# Substitutions in a minibinder against a Micromonas KOW domain-containing protein

The target is a KOW domain-containing protein from Micromonas.

Target sequence: MPPKKRKQDDSDAEATDAKPAPEIDKAQMRRSIAFITQCISRCTQEELDLVLEAVDKRQDRLLLLAANAFKPGDTVTWTDKRGNQERGTVKKVNQKTVAVTNHHAEWTISPVLLKKVERK

Starting binder sequence: GIEDYYPDPNPEVVVIGGQRYYRFFVIPKEDLDPNAGIRVRYMYDFPIPPGEEVTEENIRKYYEKMLEEFLRELAQ

Structure prediction before any mutation:
Amino acid sequence: MPPKKRKQDDSDAEATDAKPAPEIDKAQMRRSIAFITQCISRCTQEELDLVLEAVDKRQDRLLLLAANAFKPGDTVTWTDKRGNQERGTVKKVNQKTVAVTNHHAEWTISPVLLKKVERK
Amino acid sequence: GIEDYYPDPNPEVVVIGGQRYYRFFVIPKEDLDPNAGIRVRYMYDFPIPPGEEVTEENIRKYYEKMLEEFLRELAQ
């Protein structure tokens, strides 16, 4: 006669807690994204506005983290809109962009598009 | 062609090695979009003669020279 509310046991709960550190499993993240996408397709406008706000905040955070890799004076490279490999020096690091100069131009570039030239 | 660019008539005054310059910019029109992930503005520097006053008339003179140089570069 099991108690209906029971103690179970709950049975296998703790035993299954594997404790991966949350460097998120890529396969699990893909499944979670599919579920999130499905939820978004059913949002009211108010709910969608909240989702958009969260996405915007996360994108801003990712840009800030990427920008932290750069400092004024760093030598950097990037590919311009025509596919040409360019090189320049970081002038200033903003929250979402990096100001870069070379001999002929001033550039404003998203930090996710920049690569730092490392010294040996 | 030139219709794809915005040659800004308002320069900055910059100092390099003790020499003052008018620094003009020519901006591709597609790079006027602040949401573009890469934006460029090309620099054209003209030394300011010693004793020359920075005035609208003097700035316009160098702007016209900048336009001539830019058009020459487009033709080549």

Every structure and outcome here is a computed prediction, and none has been measured.

## Trial 1: E30D+R39L

Given E30D+R39L, predicted binding to the target drops sharply from that of the starting design. In a binder loop, Glu30 only grazes target Lys81, whereas Asp30 makes a backbone hydrogen bond to it. On the binder's fourth strand, Leu39 keeps the arginine's main-chain hydrogen bond with target Thr108 but loses its packing there. That loss may be the cost, although the two substitutions cannot be separated.

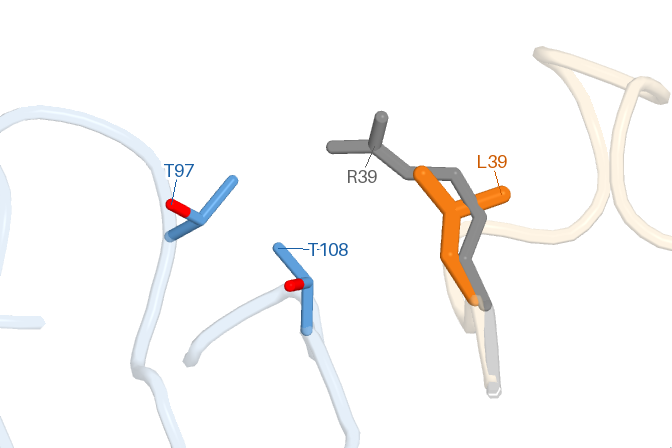
R39L beside target Thr97 and Thr108, with the old side chain in gray, the new one in orange and target residues in blue. Here and below, any dashes link polar atoms that lie close in one sampled model; the text counts only contacts that most of the models share.

## Trial 2: R39Y+R41Q

The R39Y+R41Q variant is predicted to bind far less tightly than the running best, still the starting design. Binder Arg39 and Arg41 pair through the backbone with target Thr108 and Glu106, and Arg41 adds a salt bridge to Glu106. Neutral glutamine cannot replace that charge, but the variant has no reliable placement in which to examine new contacts.

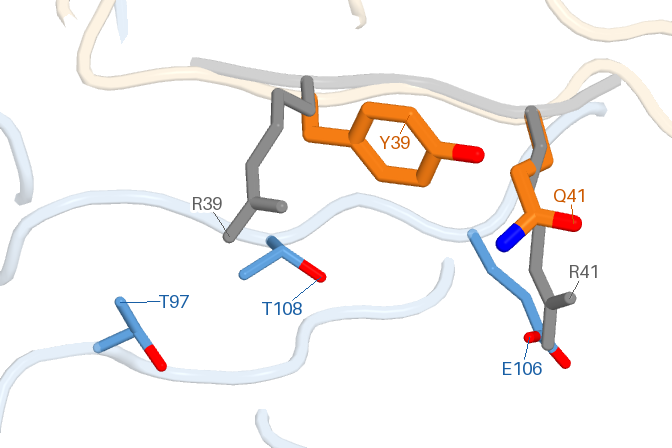
R39Y+R41Q with target Thr97, Glu106 and Thr108.

## Trial 3: I38M+Y42R

The computed effect of I38M+Y42R on binding is strongly unfavorable. On the binder's fourth strand, Ile38 rests against target Trp107, Ile109 and Leu113. Met38 reaches target Trp78 and Asp80 but gives up Leu113. Binder Tyr42 lies against target His104 and Ala105, which Arg42 hardly meets. Flexible chains may fit these surfaces less well than a branched group and a flat ring.

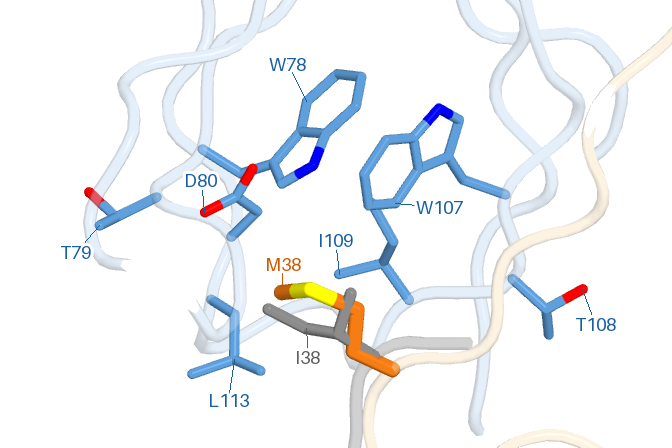
I38M among target Trp78, Asp80, Trp107, Ile109 and Leu113.

## Trial 4: D31W+I38D

Relative to the running best, D31W+I38D is expected to bind much worse. Tryptophan removes the charge that pairs the binder's loop residue Asp31 with target Lys81, while Asp38 puts a carboxylate where isoleucine meets a hydrophobic patch. Either could explain why no dependable bound arrangement emerges.

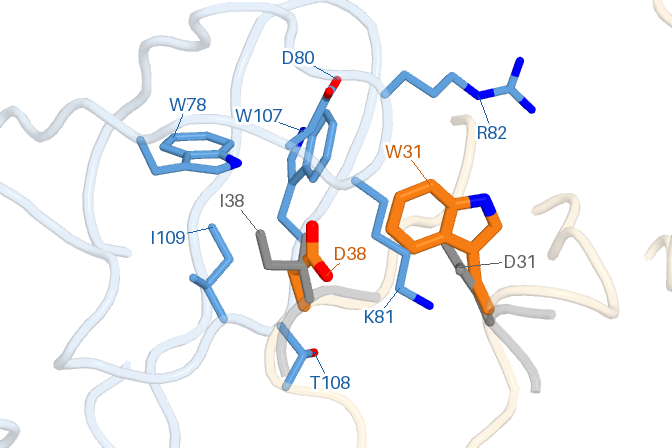
D31W+I38D with target Trp78, Lys81, Trp107 and Ile109.

## Trial 5: F25L+V40E

For F25L+V40E, modelled binding is much lower. Binder Phe25, on the third strand, leans on target Glu106, and Val40, on the fourth, on target Trp107. The new contacts are uncertain, but leucine offers less surface, and burying glutamate against an indole ring is likely to be costly.

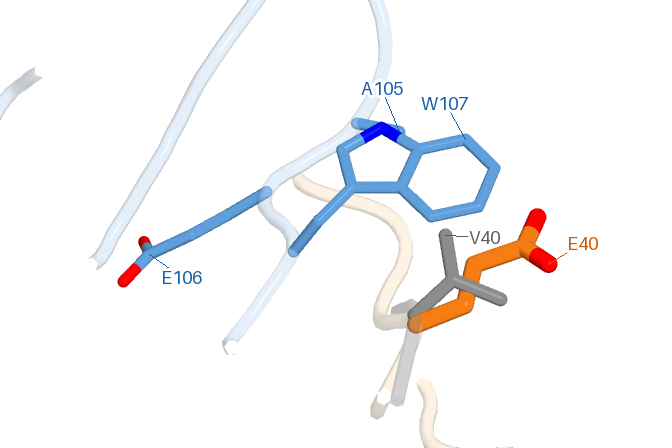
V40E near target Ala105, Glu106 and Trp107.

## Trial 6: G37P+R60K

With G37P+R60K, predicted affinity rises, and the variant becomes the running best. In the loop before the binder's fourth strand, Pro37 keeps glycine's main-chain hydrogen bond with target Ser110 and adds packing against target Leu113. Its ring may also stiffen the loop. Position 60, in the binder's helix, has no lasting target contact with either side chain, so proline is the likelier contributor, though it is not tested alone.

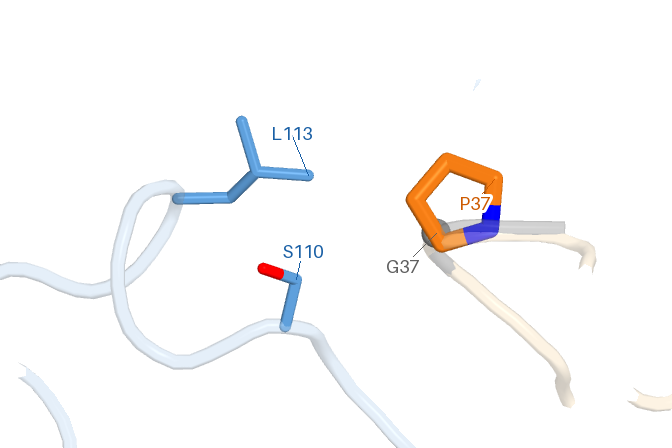
G37P beside target Ser110 and Leu113.

## Trial 7: V40P+K65E

Given V40P+K65E, computed binding drops steeply. Binder Val40 packs against target Trp107, while Lys65 in the binder's helix lies outside the interface. The variant cannot be placed with confidence. Proline lacks an amide hydrogen and restricts the backbone, so in mid-strand it may distort the segment that pairs with the target.

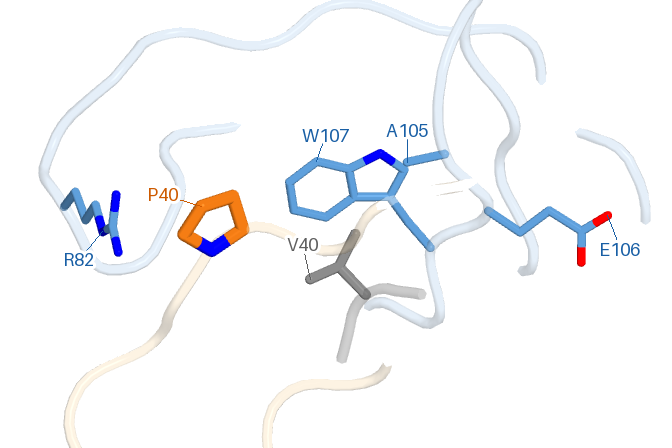
V40P laid onto the earlier design's pose, near target Arg82 and Trp107.

## Trial 8: P7L+V40P

The P7L+V40P variant is modelled as binding far less tightly than the running best. Pro7, on the binder's first strand, has no steady hold on the target. Again no clear complex forms, which points toward the shared loss of binder Val40, the partner of target Trp107.

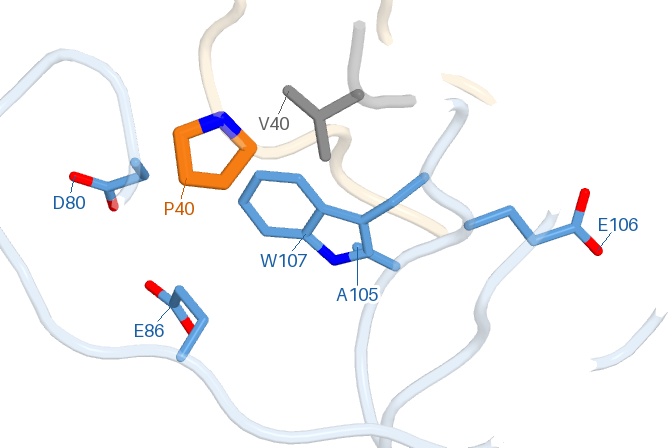
V40P overlaid on the earlier pose, with target Asp80, Glu86 and Trp107.

## Trial 9: V15E+V40P

V15E+V40P has a strongly unfavorable predicted effect on binding. Val15, on the binder's second strand, makes no stable target contact, and the variant's position is unresolved. Glutamate could disturb the binder's own fold, but proline opposite target Trp107 remains the simpler explanation.

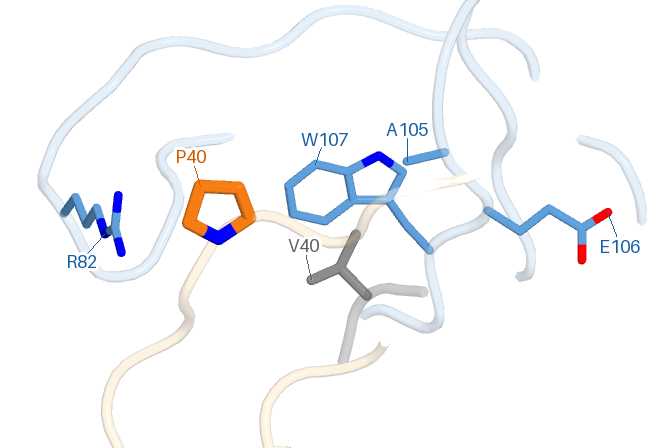
V40P superimposed on the earlier pose, with target Arg82, Glu106 and Trp107.

## Trial 10: V40P+E64K

Relative to the running best, V40P+E64K is expected to bind far worse. Glu64 in the binder's helix does not engage the target, whereas Val40 does. With no trustworthy placement for the variant, disruption of the pairing strand by Pro40 is again an inference.

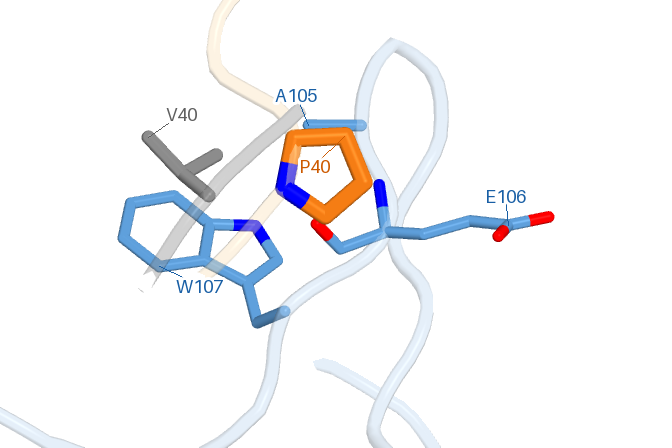
V40P set on the earlier pose, beside target Ala105, Glu106 and Trp107.

## Trial 11: E30Y+P37G

For E30Y+P37G, predicted binding is much lower. Binder Tyr30 packs against target Lys81, which glutamate only brushes. Gly37 retains the backbone bond to target Ser110 but loses contact with Leu113. This fits a useful role for Pro37, although the tyrosine may carry its own penalty.

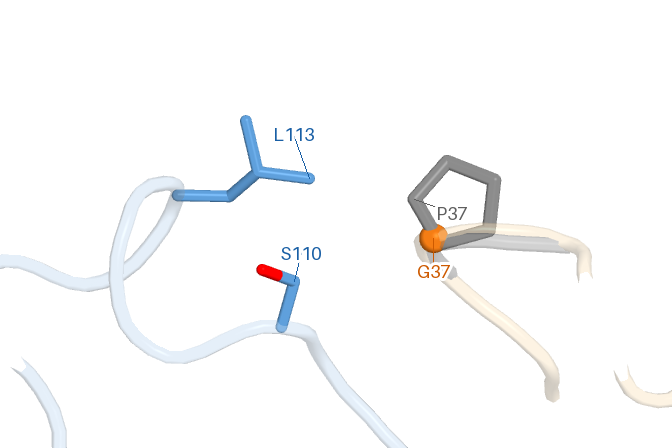
P37G beside target Ser110 and Leu113.

## Trial 12: I38K+R39E

With I38K+R39E, computed affinity falls a long way. Lysine brings a charge to the binder position facing target Trp107, Ile109 and Leu113, and glutamate replaces the long arginine lying against target Thr108. No reliable complex is obtained, so lost nonpolar packing is only a plausible cause.

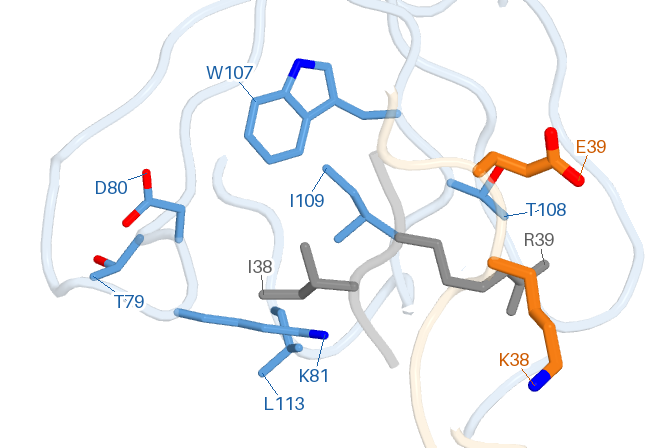
I38K+R39E laid onto the earlier pose, with target Trp107, Thr108, Ile109 and Leu113.

## Trial 13: P37D+V40E

Given P37D+V40E, modelled binding drops heavily. Binder Pro37 and Val40 cover target Leu113 and Trp107, respectively, and both become acidic. The variant's contacts cannot be assigned, but carboxylates probably favor water over these nonpolar partners.

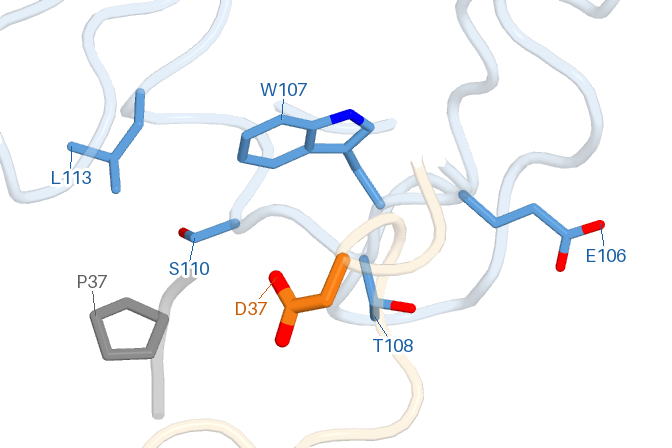
P37D overlaid on the earlier pose, near target Thr108, Ser110 and Leu113.

## Trial 14: F46I+E64K

The F46I+E64K variant is predicted to bind more tightly than the running best and replaces it, carrying G37P+R60K along. Neither binder position 46, farther along the fourth strand, nor position 64 in the helix contacts the target consistently, before or after. The contacts do not explain the gain, and neither substitution can be credited alone.

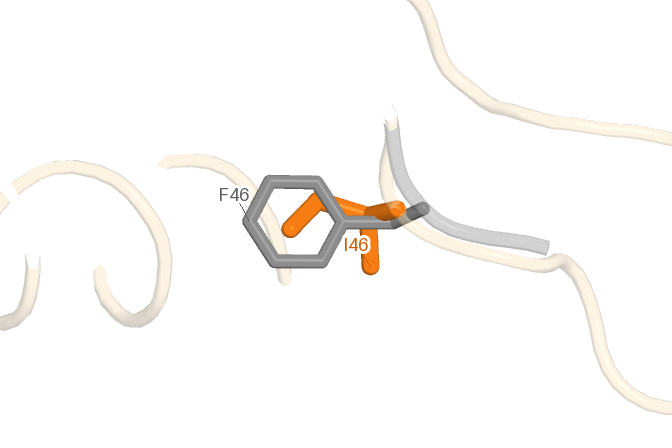
F46I, with no target residue close enough to draw.

## Trial 15: V40P+N58S

The computed effect of V40P+N58S on binding is strongly unfavorable. Asn58 in the binder's helix has no regular target partner, while proline again replaces the valine against target Trp107. The variant finds no convincing placement, suggesting that the updated binder is no more tolerant of Pro40.

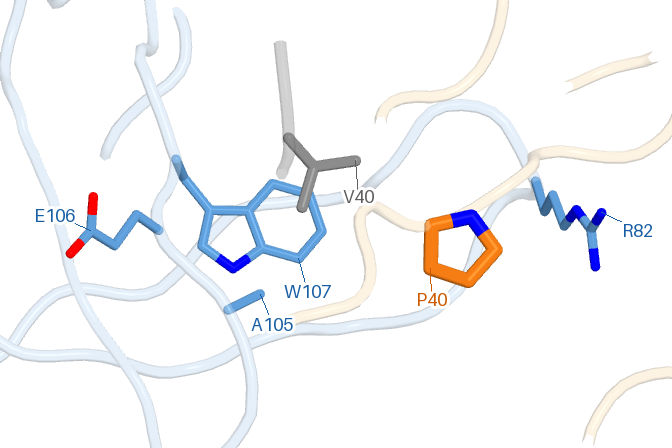
V40P superimposed on the earlier pose, near target Arg82, Ala105 and Trp107.

## Trial 16: D31N+I38M

Relative to the running best, D31N+I38M is expected to bind worse. Binder Asn31 loses the aspartate's salt bridge and scarcely reaches target Lys81. Met38 keeps the isoleucine's hydrophobic partners and adds target Trp78 and Asp80, but loses the backbone hydrogen bond to Lys81. Binder Arg41 also stops packing against target Glu106. Touching more residues apparently does not offset these losses.

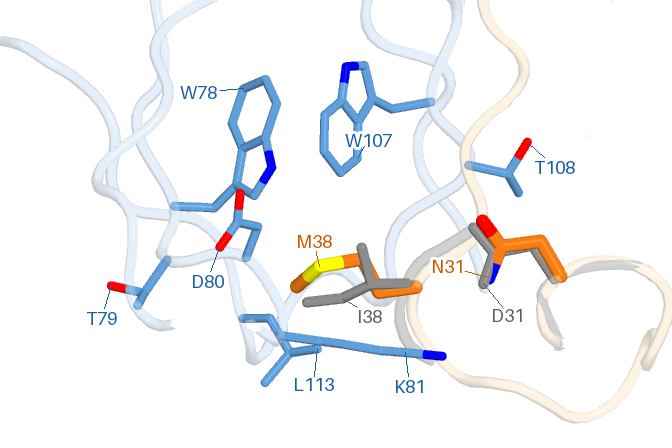
D31N+I38M with target Trp78, Asp80, Lys81, Trp107 and Leu113.

## Trial 17: P7L+K65E

For P7L+K65E, predicted binding is roughly steady, and the running best is retained. Neither binder position holds a target contact before or after. Binder Glu12 is no longer close to the like charge of target Glu106, but this brings no evident net benefit.

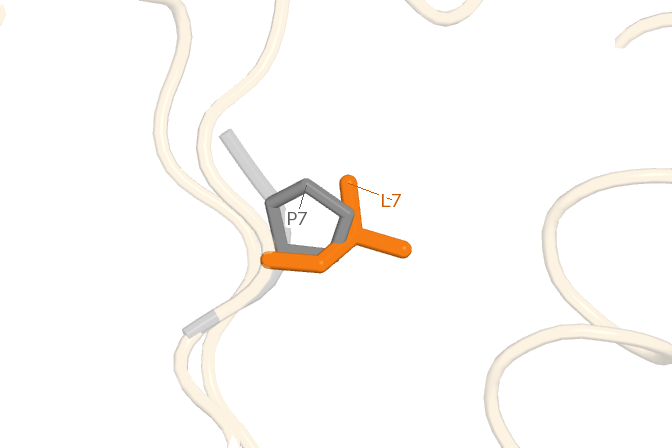
P7L, with no target residue near enough to show.

## Trial 18: P7L+N58S

With P7L+N58S, computed affinity stays about where it was, and the pair is not carried forward. Old and new side chains alike lack persistent target contacts. Their tolerance here supports Pro40 as the cause of the losses in trials 8 and 15.

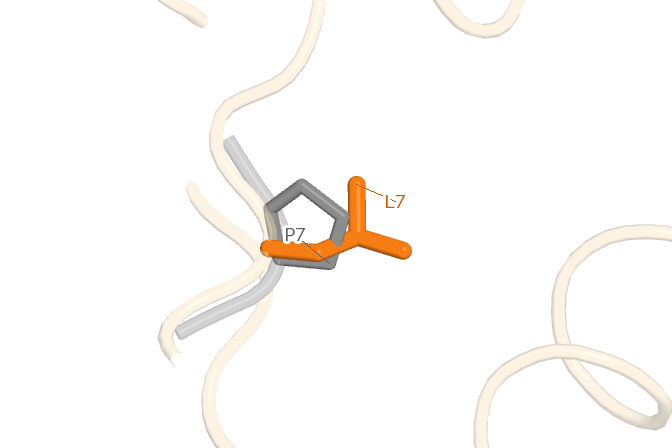
P7L, with no target residue within drawing range.

## Trial 19: V40P+K65E

Given V40P+K65E, now made on the updated running best, predicted binding drops sharply. The binder loses the valine that meets target Trp107 and has no well-defined bound position. Because K65E is tolerated alongside P7L, proline is the probable cause.

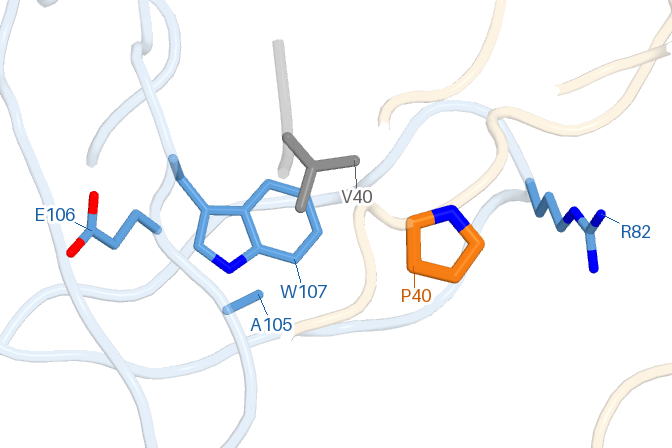
V40P laid onto the earlier pose, with target Arg82, Ala105, Glu106 and Trp107.

## The resulting design and the target's preferences

The overall best is the design from trial 14, which carries G37P+F46I+R60K+E64K. It is predicted to bind far better than the starting design, through a confidently modelled interface.

Final binder sequence: GIEDYYPDPNPEVVVIGGQRYYRFFVIPKEDLDPNAPIRVRYMYDIPIPPGEEVTEENIKKYYKKMLEEFLRELAQ

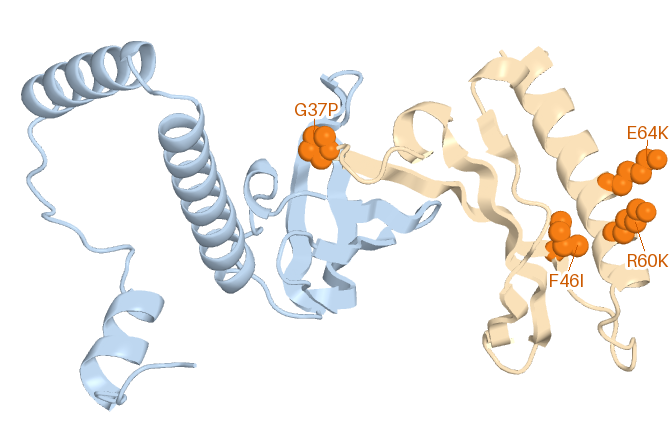
The whole final complex, with the target in pale blue, the binder in pale orange and the side chains that differ from the start as orange spheres.

The predictions favor a binder that pairs a strand with the target's backbone. Binder Pro37, Arg39, Arg41 and Met43 make main-chain hydrogen bonds with target Ser110, Thr108, Glu106 and His104, respectively.

Side-chain preferences are inferred from paired substitutions. The favored binder has compact nonpolar residues facing the target's hydrophobic patch: Pro37 on Leu113, Ile38 on Trp107, Ile109 and Leu113, and Val40 on Trp107. Its long Arg39 lies against target Thr108, its aromatic Tyr42 and flexible Met43 cover target His104 and Ala105, and its Phe25 rests on target Glu106. Complementary charges complete the site, with binder Asp31 meeting target Lys81 and binder Arg41 meeting target Glu106. Away from the interface, Ile46 and Lys64 are favored together, for reasons the contacts do not reveal.

The predictions disfavor proline at binder position 40 most consistently. They also weigh against variants that put charge at positions 37, 38 or 40, give up packing at 37, 39 or 42, or remove either salt bridge.